Target, a VapC family toxin of a type II toxin-antitoxin system from an unclassified Okeania: MSKFVVDANVAIKWVIPEIQTELVLSLLNNQDNLLLVPDFFFPEIGNILWKRVRRGEMNITQAQLSLDTLKSVDIKVFPSEPLIKSALDIAYRINQAVYDCVYLSLAINHQCLMVKSIQN

Starting nanobody (VHH): QVQLQESGGGLVQAGGSLRLSCAASGQTSSIRIMGWFRQAPGKEREFVALIWKSNGGTYYADSVQGRFTISRDNAETTVYLQMNSLKPEDTAVYYCAALLGLNVLEIEAWDYWGQGTQVTVSS

In silico complex, binder last:
């Protein structure tokens, strides 16, 4: 059983039509994968969907259906608070937002890879 | 390779009930979502209802909410659509569909379709 920490920008691509890489699809298709996220993951998904609604790219009922569809995936949610001190140290060292570094801290804590969407 | 076979369509009076069945065969373990769509003459195929395999949750189009119920058998290879309080506007060919991914909003992304079963609701 392989463990992966999944970024909200990767997971959203499962429910929204965009260019998808083979890796993104393989994470979803392999039922033996254990998918890990911090507890603010779903609020992040909600905000991504809200921005699409605000831009007129989808309506609220479509956004709710997409959210419920994503919630149907077996995703293991972890509290972020115990990870914060490590995440802050990582953020200092690599000059990245603490929110992103919580994902990295979770991956380090579980000795697994993080899957992150490549932007642009 | 998934095959879907609908059954249970027919002619029914307004206010009546009808139960559709969709039997899935082949590599059914890969299906994440089963759904029903319908197409009335001269109209585009439209979403009716779906069920998520993983948790048994359901979702309905506004036009059928409270009247239609999607369900599945214990083996999860057959999906049903119980249609109550039928109206002439429900007249359509009803299609069963299966989705292996999660991209539910795009009708063209649904991977497998049945041949359809006619439902006619008379006044």
């Amino acid at each position: 059983m392989s463990k992966f920490v999944v970024d909200a920008n990767v997971a959203i691509k499962w429910v929204i039509p965009e260019i998808q890489t083979e890796l993104v699809l393989s994470l979803l298709n392999n039922q033996d994968n254990l998918l890990l996220v911090p507890d603010f993951f779903f609020p992040e998904i909600g905000n991504i969907l809200w921005k699409r609604v605000r831009r007129g790219e989808m309506n609220i009922t479509q956004a709710q259906l997409s959210l419920d569809t994503l919630k149907s995936v077996d995703i293991k949610v972890f509290p972020s608070e115990p990870l914060i001190k490590s995440a802050l140290d990582i953020a200092y060292r690599i000059n990245q937002a603490v929110y992103d570094c919580v994902y990295l801290s979770l991956a380090i804590n579980h000795q697994c890879l993080m899957v992150k969407s490549i932007q642009n | 390779q998934v095959q879907l076979q609908e059954s249970g369509g027919g002619l029914v009076q307004a206010g009546g009930s009808l139960r559709l069945s969709c039997a899935a065969s082949g590599q059914t373990s890969s299906i994440r979502i089963m759904g029903w769509f319908r197409q009335a003459p001269g109209k585009e195929r439209e979403f009716v209802a779906l069920i998520w395999k993983s948790n048994g949750g359901t979702y309905y189009a506004d036009s059928v909410q409270g009247r239609f119920t999607i369900s599945r058998d214990n083996a999860e290879t057959t999906v049903y659509l119980q249609m109550n309080s039928l109206k002439p506007e429900d007249t359509a060919v009803y299609y069963c569909a299966a989705l292996l991914g999660l991209n539910v909003l795009e009708i063209e992304a649904w991977d497998y379709w049945g041949q359809g079963t006619q439902v006619t609701v008379s006044s």

The site was largely helical. It included the target's hydrophobic Trp14, Pro17, Leu25, Leu28, Leu65 and Val73, along with its polar Gln62, Asp68, Thr69 and Ser72. The nanobody reached it with all three binding loops (CDRs), chiefly CDR2 and CDR3. Residues are numbered sequentially along each chain.

Each round changed the incumbent, the best nanobody so far. All structures and effects described here are model predictions, untested by experiment.

## Round 1: Leu102Phe/Leu105Asp

In CDR3, Leu102 lay against target Trp14, Leu28, Thr69 and Val73, and Leu105 against target Gln62 and Leu65. Replacing them with phenylalanine and aspartate was strongly disfavored by the calculation. No reliable pose emerged, so the ring's bulk, the new charge or both could have been responsible.

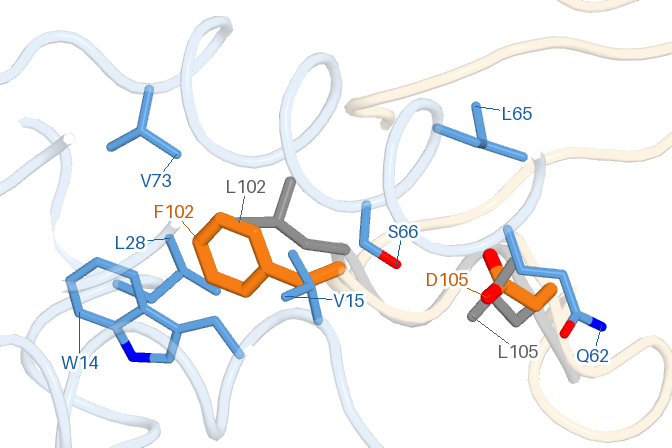
Leu102Phe/Leu105Asp overlaid on the earlier pose, with old side chains gray, new ones orange and target residues, including Trp14, Leu28, Gln62 and Leu65, blue. Dashes in these pictures mark polar contacts in a single prediction; the text goes by what most predictions agree on, which may be fewer bonds.

## Round 2: Leu102Tyr/Glu106Lys

Tyrosine replaced Leu102 in its mostly hydrophobic patch, and lysine reversed the charge of Glu106, which touched target Pro17. The variant ranked about level with the incumbent and was not kept. Tyr102 lost target Trp14 but held the other contacts, while Lys106 still met Pro17, suggesting that this contact did not require a particular charge.

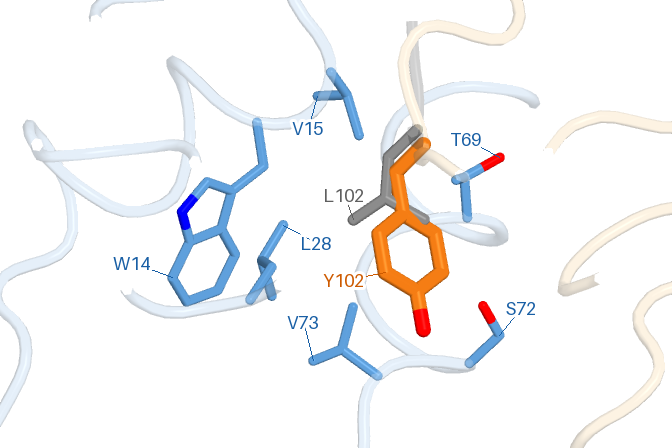
Leu102Tyr among target Trp14, Leu28, Thr69 and Val73.

## Round 3: Arg32Asn/Trp52Phe

Arg32 in CDR1 hydrogen-bonded to the backbone of target Leu28. Trp52 in CDR2 covered target Leu65, Asp68, Thr69 and Ser72, hydrogen-bonding to Thr69. The predicted effect of shrinking both was negative. Asn32 had no lasting contact, and Phe52 lost Leu65 and the hydrogen bond. These losses probably outweighed a new bond from binder Tyr59 to the backbone of target Thr61.

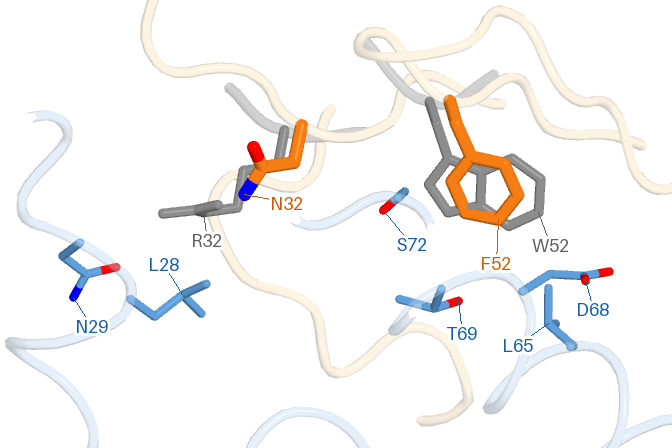
Arg32Asn/Trp52Phe with target Leu28, Asn29, Leu65 and Thr69.

## Round 4: Leu50Ile/Asn55Thr

Both CDR2 residues were peripheral: Leu50 grazed target Leu65, and Asn55 grazed target Lys71 and Ser72. The pair of changes ranked worse. Ile50 and Thr55 settled against Leu65 and Ser72 respectively, and binder Tyr59 engaged target Thr61, so the contacts did not explain the decline.

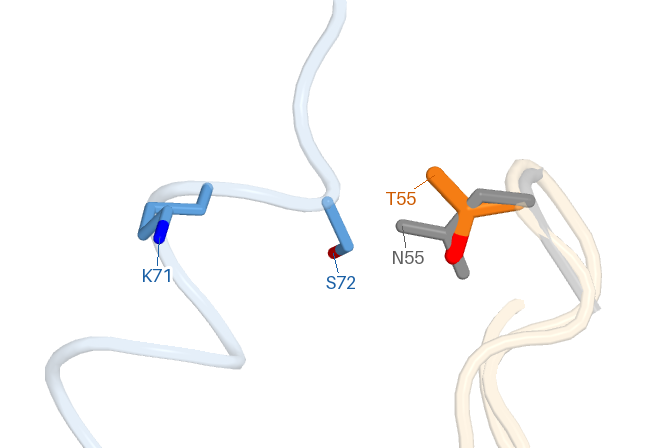
Asn55Thr beside target Lys71 and Ser72.

## Round 5: Tyr59Leu

Tyr59 in CDR2 rested on target Leu65. Leucine in its place was predicted to weaken binding greatly, and the complex could not be modelled with confidence. Hydrophobicity alone seemed insufficient; the shorter, branched side chain may have lacked the necessary reach.

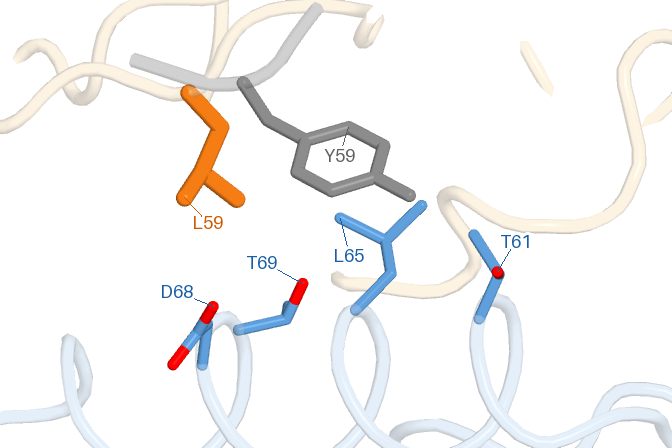
Tyr59Leu with target Thr61, Leu65, Asp68 and Thr69.

## Round 6: Asn55Tyr

Asn55, which only brushed target Lys71 and Ser72, became tyrosine. This ranked far worse, although the ring made contact with Ser72. As with threonine, closer packing at this position came with a poorer result, for reasons the contacts left unclear.

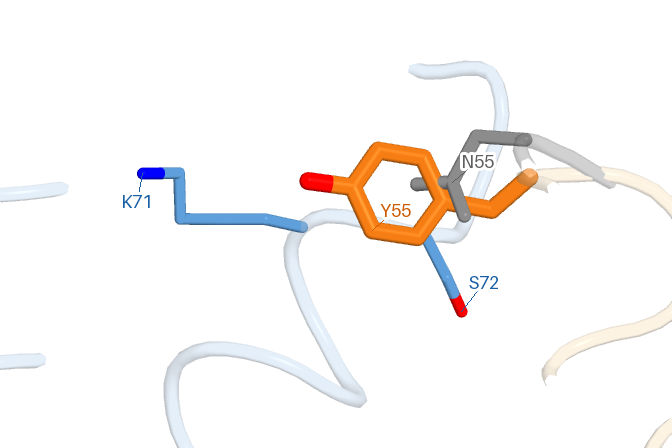
Asn55Tyr next to target Lys71 and Ser72.

## Round 7: Leu50Ile/Tyr59Met

Both changed residues faced target Leu65, Leu50 loosely and Tyr59 closely. The predicted effect was roughly neutral, and the incumbent stayed. Ile50 contacted Leu65, while Met59 reached both it and target Gln64. Long, flexible methionine may have substituted for tyrosine better than leucine did, though compensation by Ile50 could not be excluded.

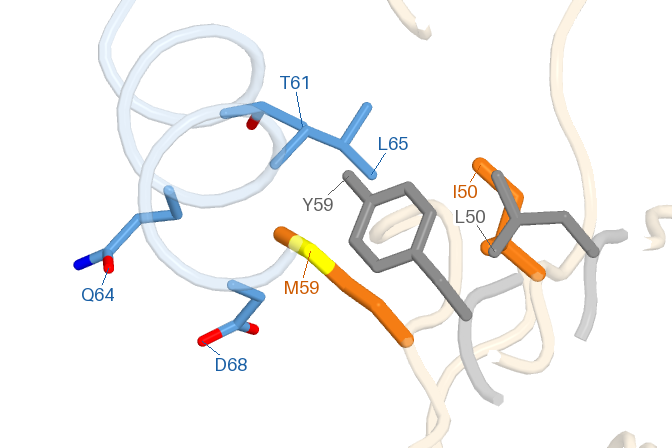
Leu50Ile/Tyr59Met with target Thr61, Gln64, Leu65 and Asp68.

## Round 8: Trp52Arg

Arginine replaced Trp52, whose ring spanned the target helix from Leu65 to Ser72. The calculation strongly disfavored the change and gave no dependable pose. Although target Asp68 offered a possible charge partner, a flexible cation apparently could not stand in for an aromatic face.

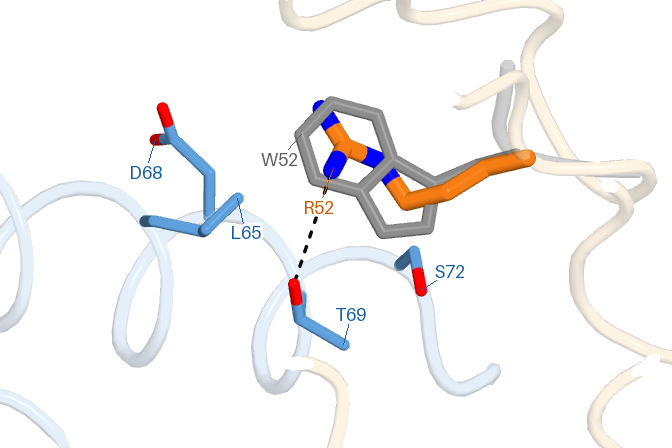
Trp52Arg with target Leu65, Asp68, Thr69 and Ser72.

## Round 9: Trp52Tyr/Asn103Val

The same tryptophan, hydrogen-bonded to target Thr69, became tyrosine, and CDR3 Asn103, which skimmed target Trp14 and Val15, became valine. The variant ranked better and became the incumbent.

Tyr52 gave up target Leu65 but hydrogen-bonded to both the side chain and backbone of Thr69, while Val103 lay against target Pro17. Elsewhere, binder Arg32 and Tyr59 gained hydrogen bonds to target Asn29 and the Thr61 backbone respectively, and binder Leu102 lost target Val73. The ring's hydroxyl and the nonpolar contact with proline were both plausible contributors, but this round did not separate them.

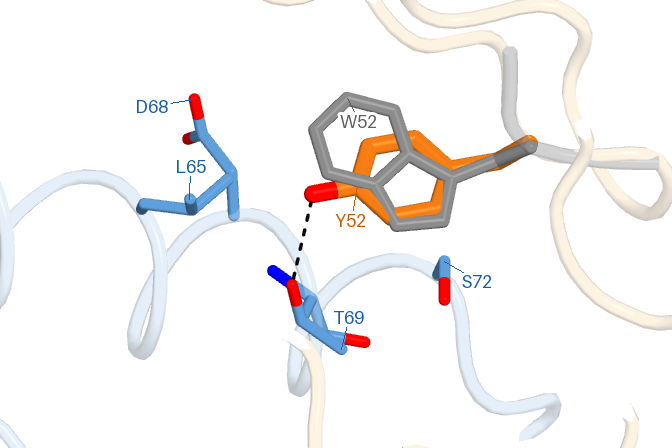
Trp52Tyr with target Leu65, Asp68, Thr69 and Ser72.

## Round 10: Arg32Ser/Leu50Lys

Arg32 now hydrogen-bonded to target Asn29 and the Leu28 backbone, while Leu50 remained at the fringe of target Leu65. Serine and lysine at these positions were expected to hurt considerably. No trustworthy pose was found. Serine may have been too short to keep those bonds, or lysine's charge unwelcome beside a leucine.

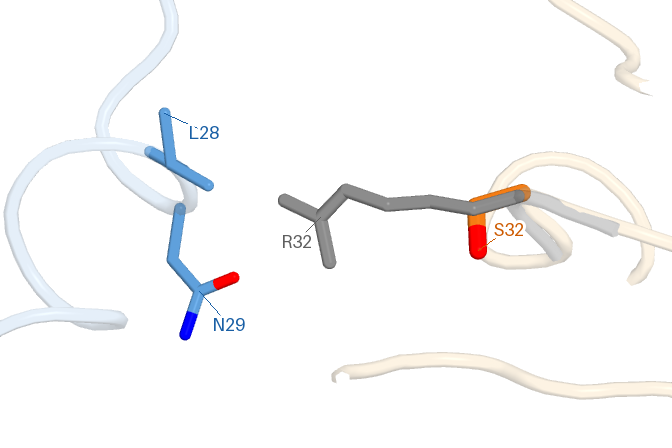
Arg32Ser superimposed on the earlier pose, near target Leu28 and Asn29.

## Round 11: Leu105Ala

Leu105, in contact with target Gln62 and Leu65, was trimmed to alanine. The change was predicted to strengthen binding and was carried forward.

Ala105 kept the Gln62 contact and added a hydrogen bond to it through its own backbone. Binder Tyr52 gained a hydrogen bond to target Asp68, which Tyr59 now also touched, and binder Leu102 reached target Leu25. The bonds to the target backbone at Leu28 and Thr61 were lost, and binder Asn55 loosened from target Ser72. The smaller side chain probably let the whole interface resettle.

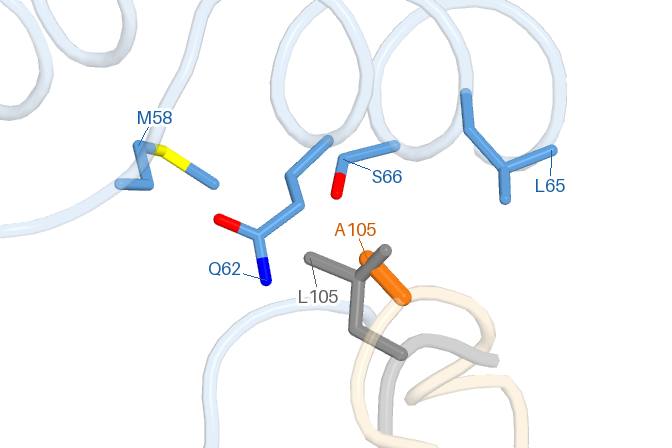
Leu105Ala with target Met58, Gln62, Leu65 and Ser66.

## Round 12: Tyr52Trp

Tyr52, hydrogen-bonded to target Asp68 and Thr69, was returned to tryptophan. The reversal ranked worse. Trp52 recovered target Leu65 but lacked the bonds to Asp68 and the Thr69 backbone, and binder Tyr59 lost Asp68 too. This isolated an advantage for tyrosine in the incumbent, probably arising from its hydroxyl, which can both donate and accept hydrogen bonds.

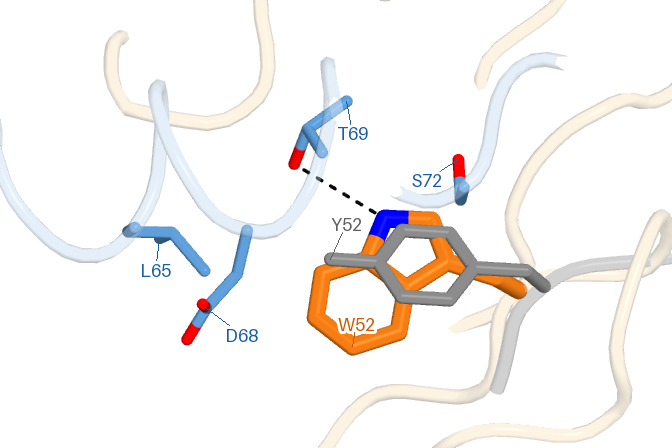
Tyr52Trp with target Leu65, Asp68, Thr69 and Ser72.

## Round 13: Tyr59Arg/Val104Glu

Charged residues replaced Tyr59, which lay over target Leu65 and Asp68, and CDR3 Val104, which met target Leu65 and Thr69. The predicted effect was strongly negative, with no convincing pose. Surrounding hydrophobic Leu65 with charges may have been costly, though neither change could be singled out.

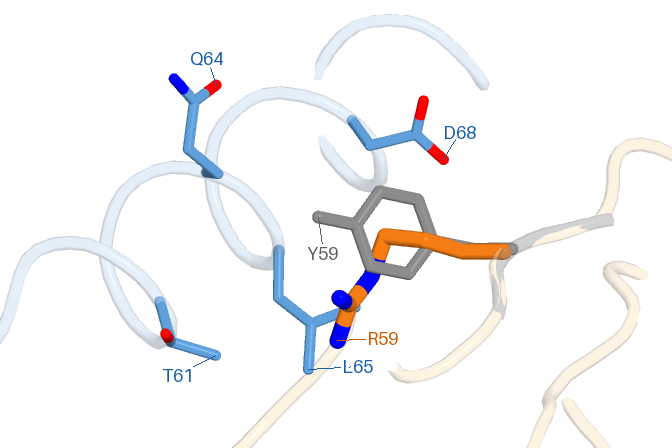
Tyr59Arg placed on the earlier pose, with target Thr61, Gln64, Leu65 and Asp68.

## Round 14: Asn55Gly/Tyr59Asp

Asn55, scarcely touching target Ser72, became glycine, and Tyr59, on target Leu65 and Asp68, became aspartate. The variant ranked far worse, and its placement was uncertain. Aspartate could have sacrificed packing and repelled Asp68, while glycine could have made the loop too flexible.

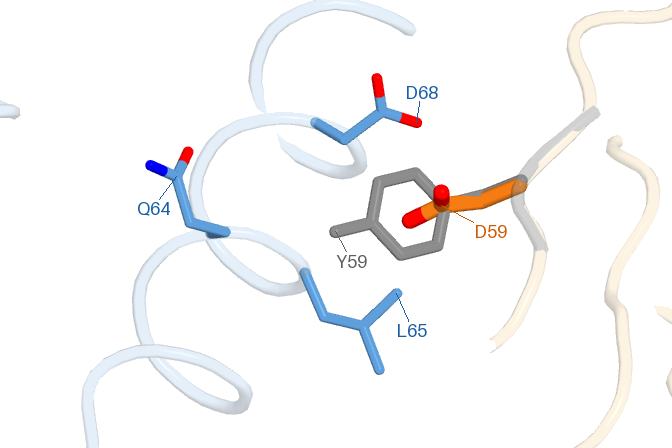
Tyr59Asp overlaid on the earlier pose, beside target Gln64, Leu65 and Asp68.

## Round 15: Ser54Glu/Asn55Asp

In CDR2, Ser54 hydrogen-bonded to the backbone of target Ser72, a residue that Asn55 only brushed. Making both acidic was heavily disfavored by the calculation. No reliable structure resulted, but loss of the serine's bond and repulsion from nearby target Asp74 were possible causes.

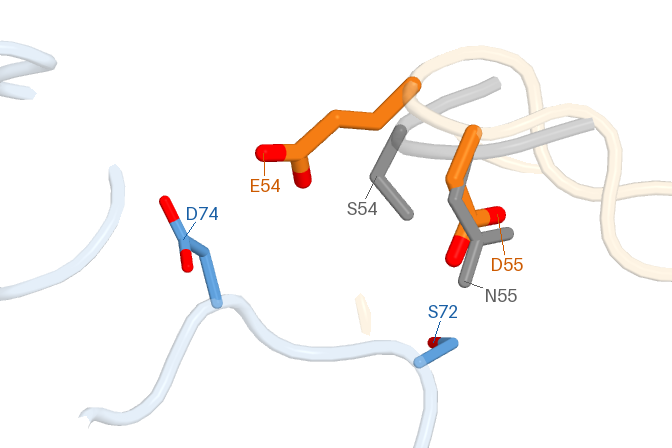
Ser54Glu/Asn55Asp laid over the earlier pose, with target Ser72 and Asp74.

## Round 16: Val104Tyr

Val104, seated against target Leu65 and Thr69, was enlarged to tyrosine. Binding was predicted to weaken sharply, and the nanobody could not be placed confidently. The space that held a compact valine was probably too tight for a ring.

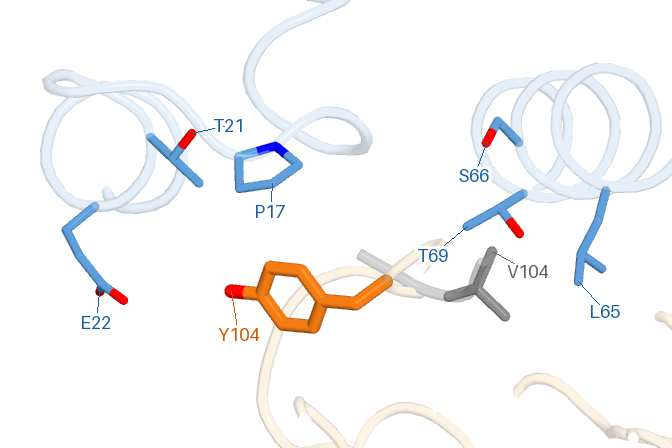
Val104Tyr superimposed on the earlier pose, among target Pro17, Thr21, Leu65 and Thr69.

## Round 17: Gly101Ser

Gly101 in CDR3, in marginal contact with target Leu25, became serine. This was expected to hurt greatly and yielded no dependable pose. So slight a contact did not explain the result; the loop may have needed the backbone angles or close clearance that glycine permits.

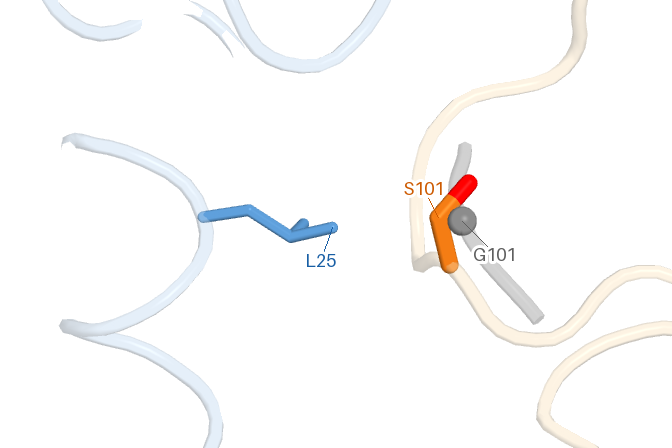
Gly101Ser placed on the earlier pose, near target Leu25.

## The resulting design

The best design was the incumbent from round 11, carrying Trp52Tyr/Asn103Val/Leu105Ala. It ranked far better than the starting nanobody, and its interface was predicted with confidence.

Final sequence: QVQLQESGGGLVQAGGSLRLSCAASGQTSSIRIMGWFRQAPGKEREFVALIYKSNGGTYYADSVQGRFTISRDNAETTVYLQMNSLKPEDTAVYYCAALLGLVVAEIEAWDYWGQGTQVTVSS

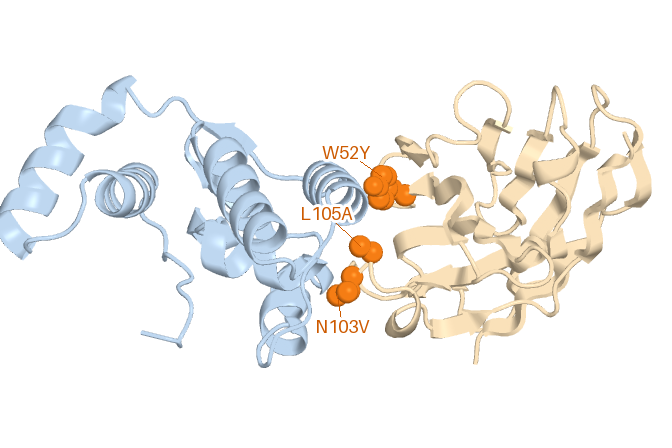
The whole final complex, with the target pale blue, the binder pale orange and the side chains changed by Trp52Tyr/Asn103Val/Leu105Ala as orange spheres.

## What the predictions favored

In CDR2, the predictions favored a hydrogen-bonding aromatic at binder position 52, with tyrosine preferred over tryptophan against target Asp68 and Thr69. Position 59 suited a long, uncharged side chain over target Leu65: tyrosine, or methionine when accompanied by Ile50. Binder Ser54 and, in CDR1, Arg32 supplied further hydrogen bonds to target Ser72 and Asn29, although neither was changed alone.

In CDR3, the favored pattern was nonpolar and mostly compact. Binder Leu102 lay on target Trp14 and Leu25, Val103 on target Val15 and Pro17, and Val104 on target Leu65 and Thr69. Glycine was preferred to serine at position 101, and alanine to leucine at 105, where the backbone bonded to target Gln62.

The calculations argued against arginine at binder position 52, leucine at 59 and tyrosine at 55 or 104. Every variant that placed a new charge near target Leu65 or Ser72 also ranked far worse, though most involved paired changes. Overall, they favored a close fit of small nonpolar side chains and well-placed tyrosines over added bulk or charge.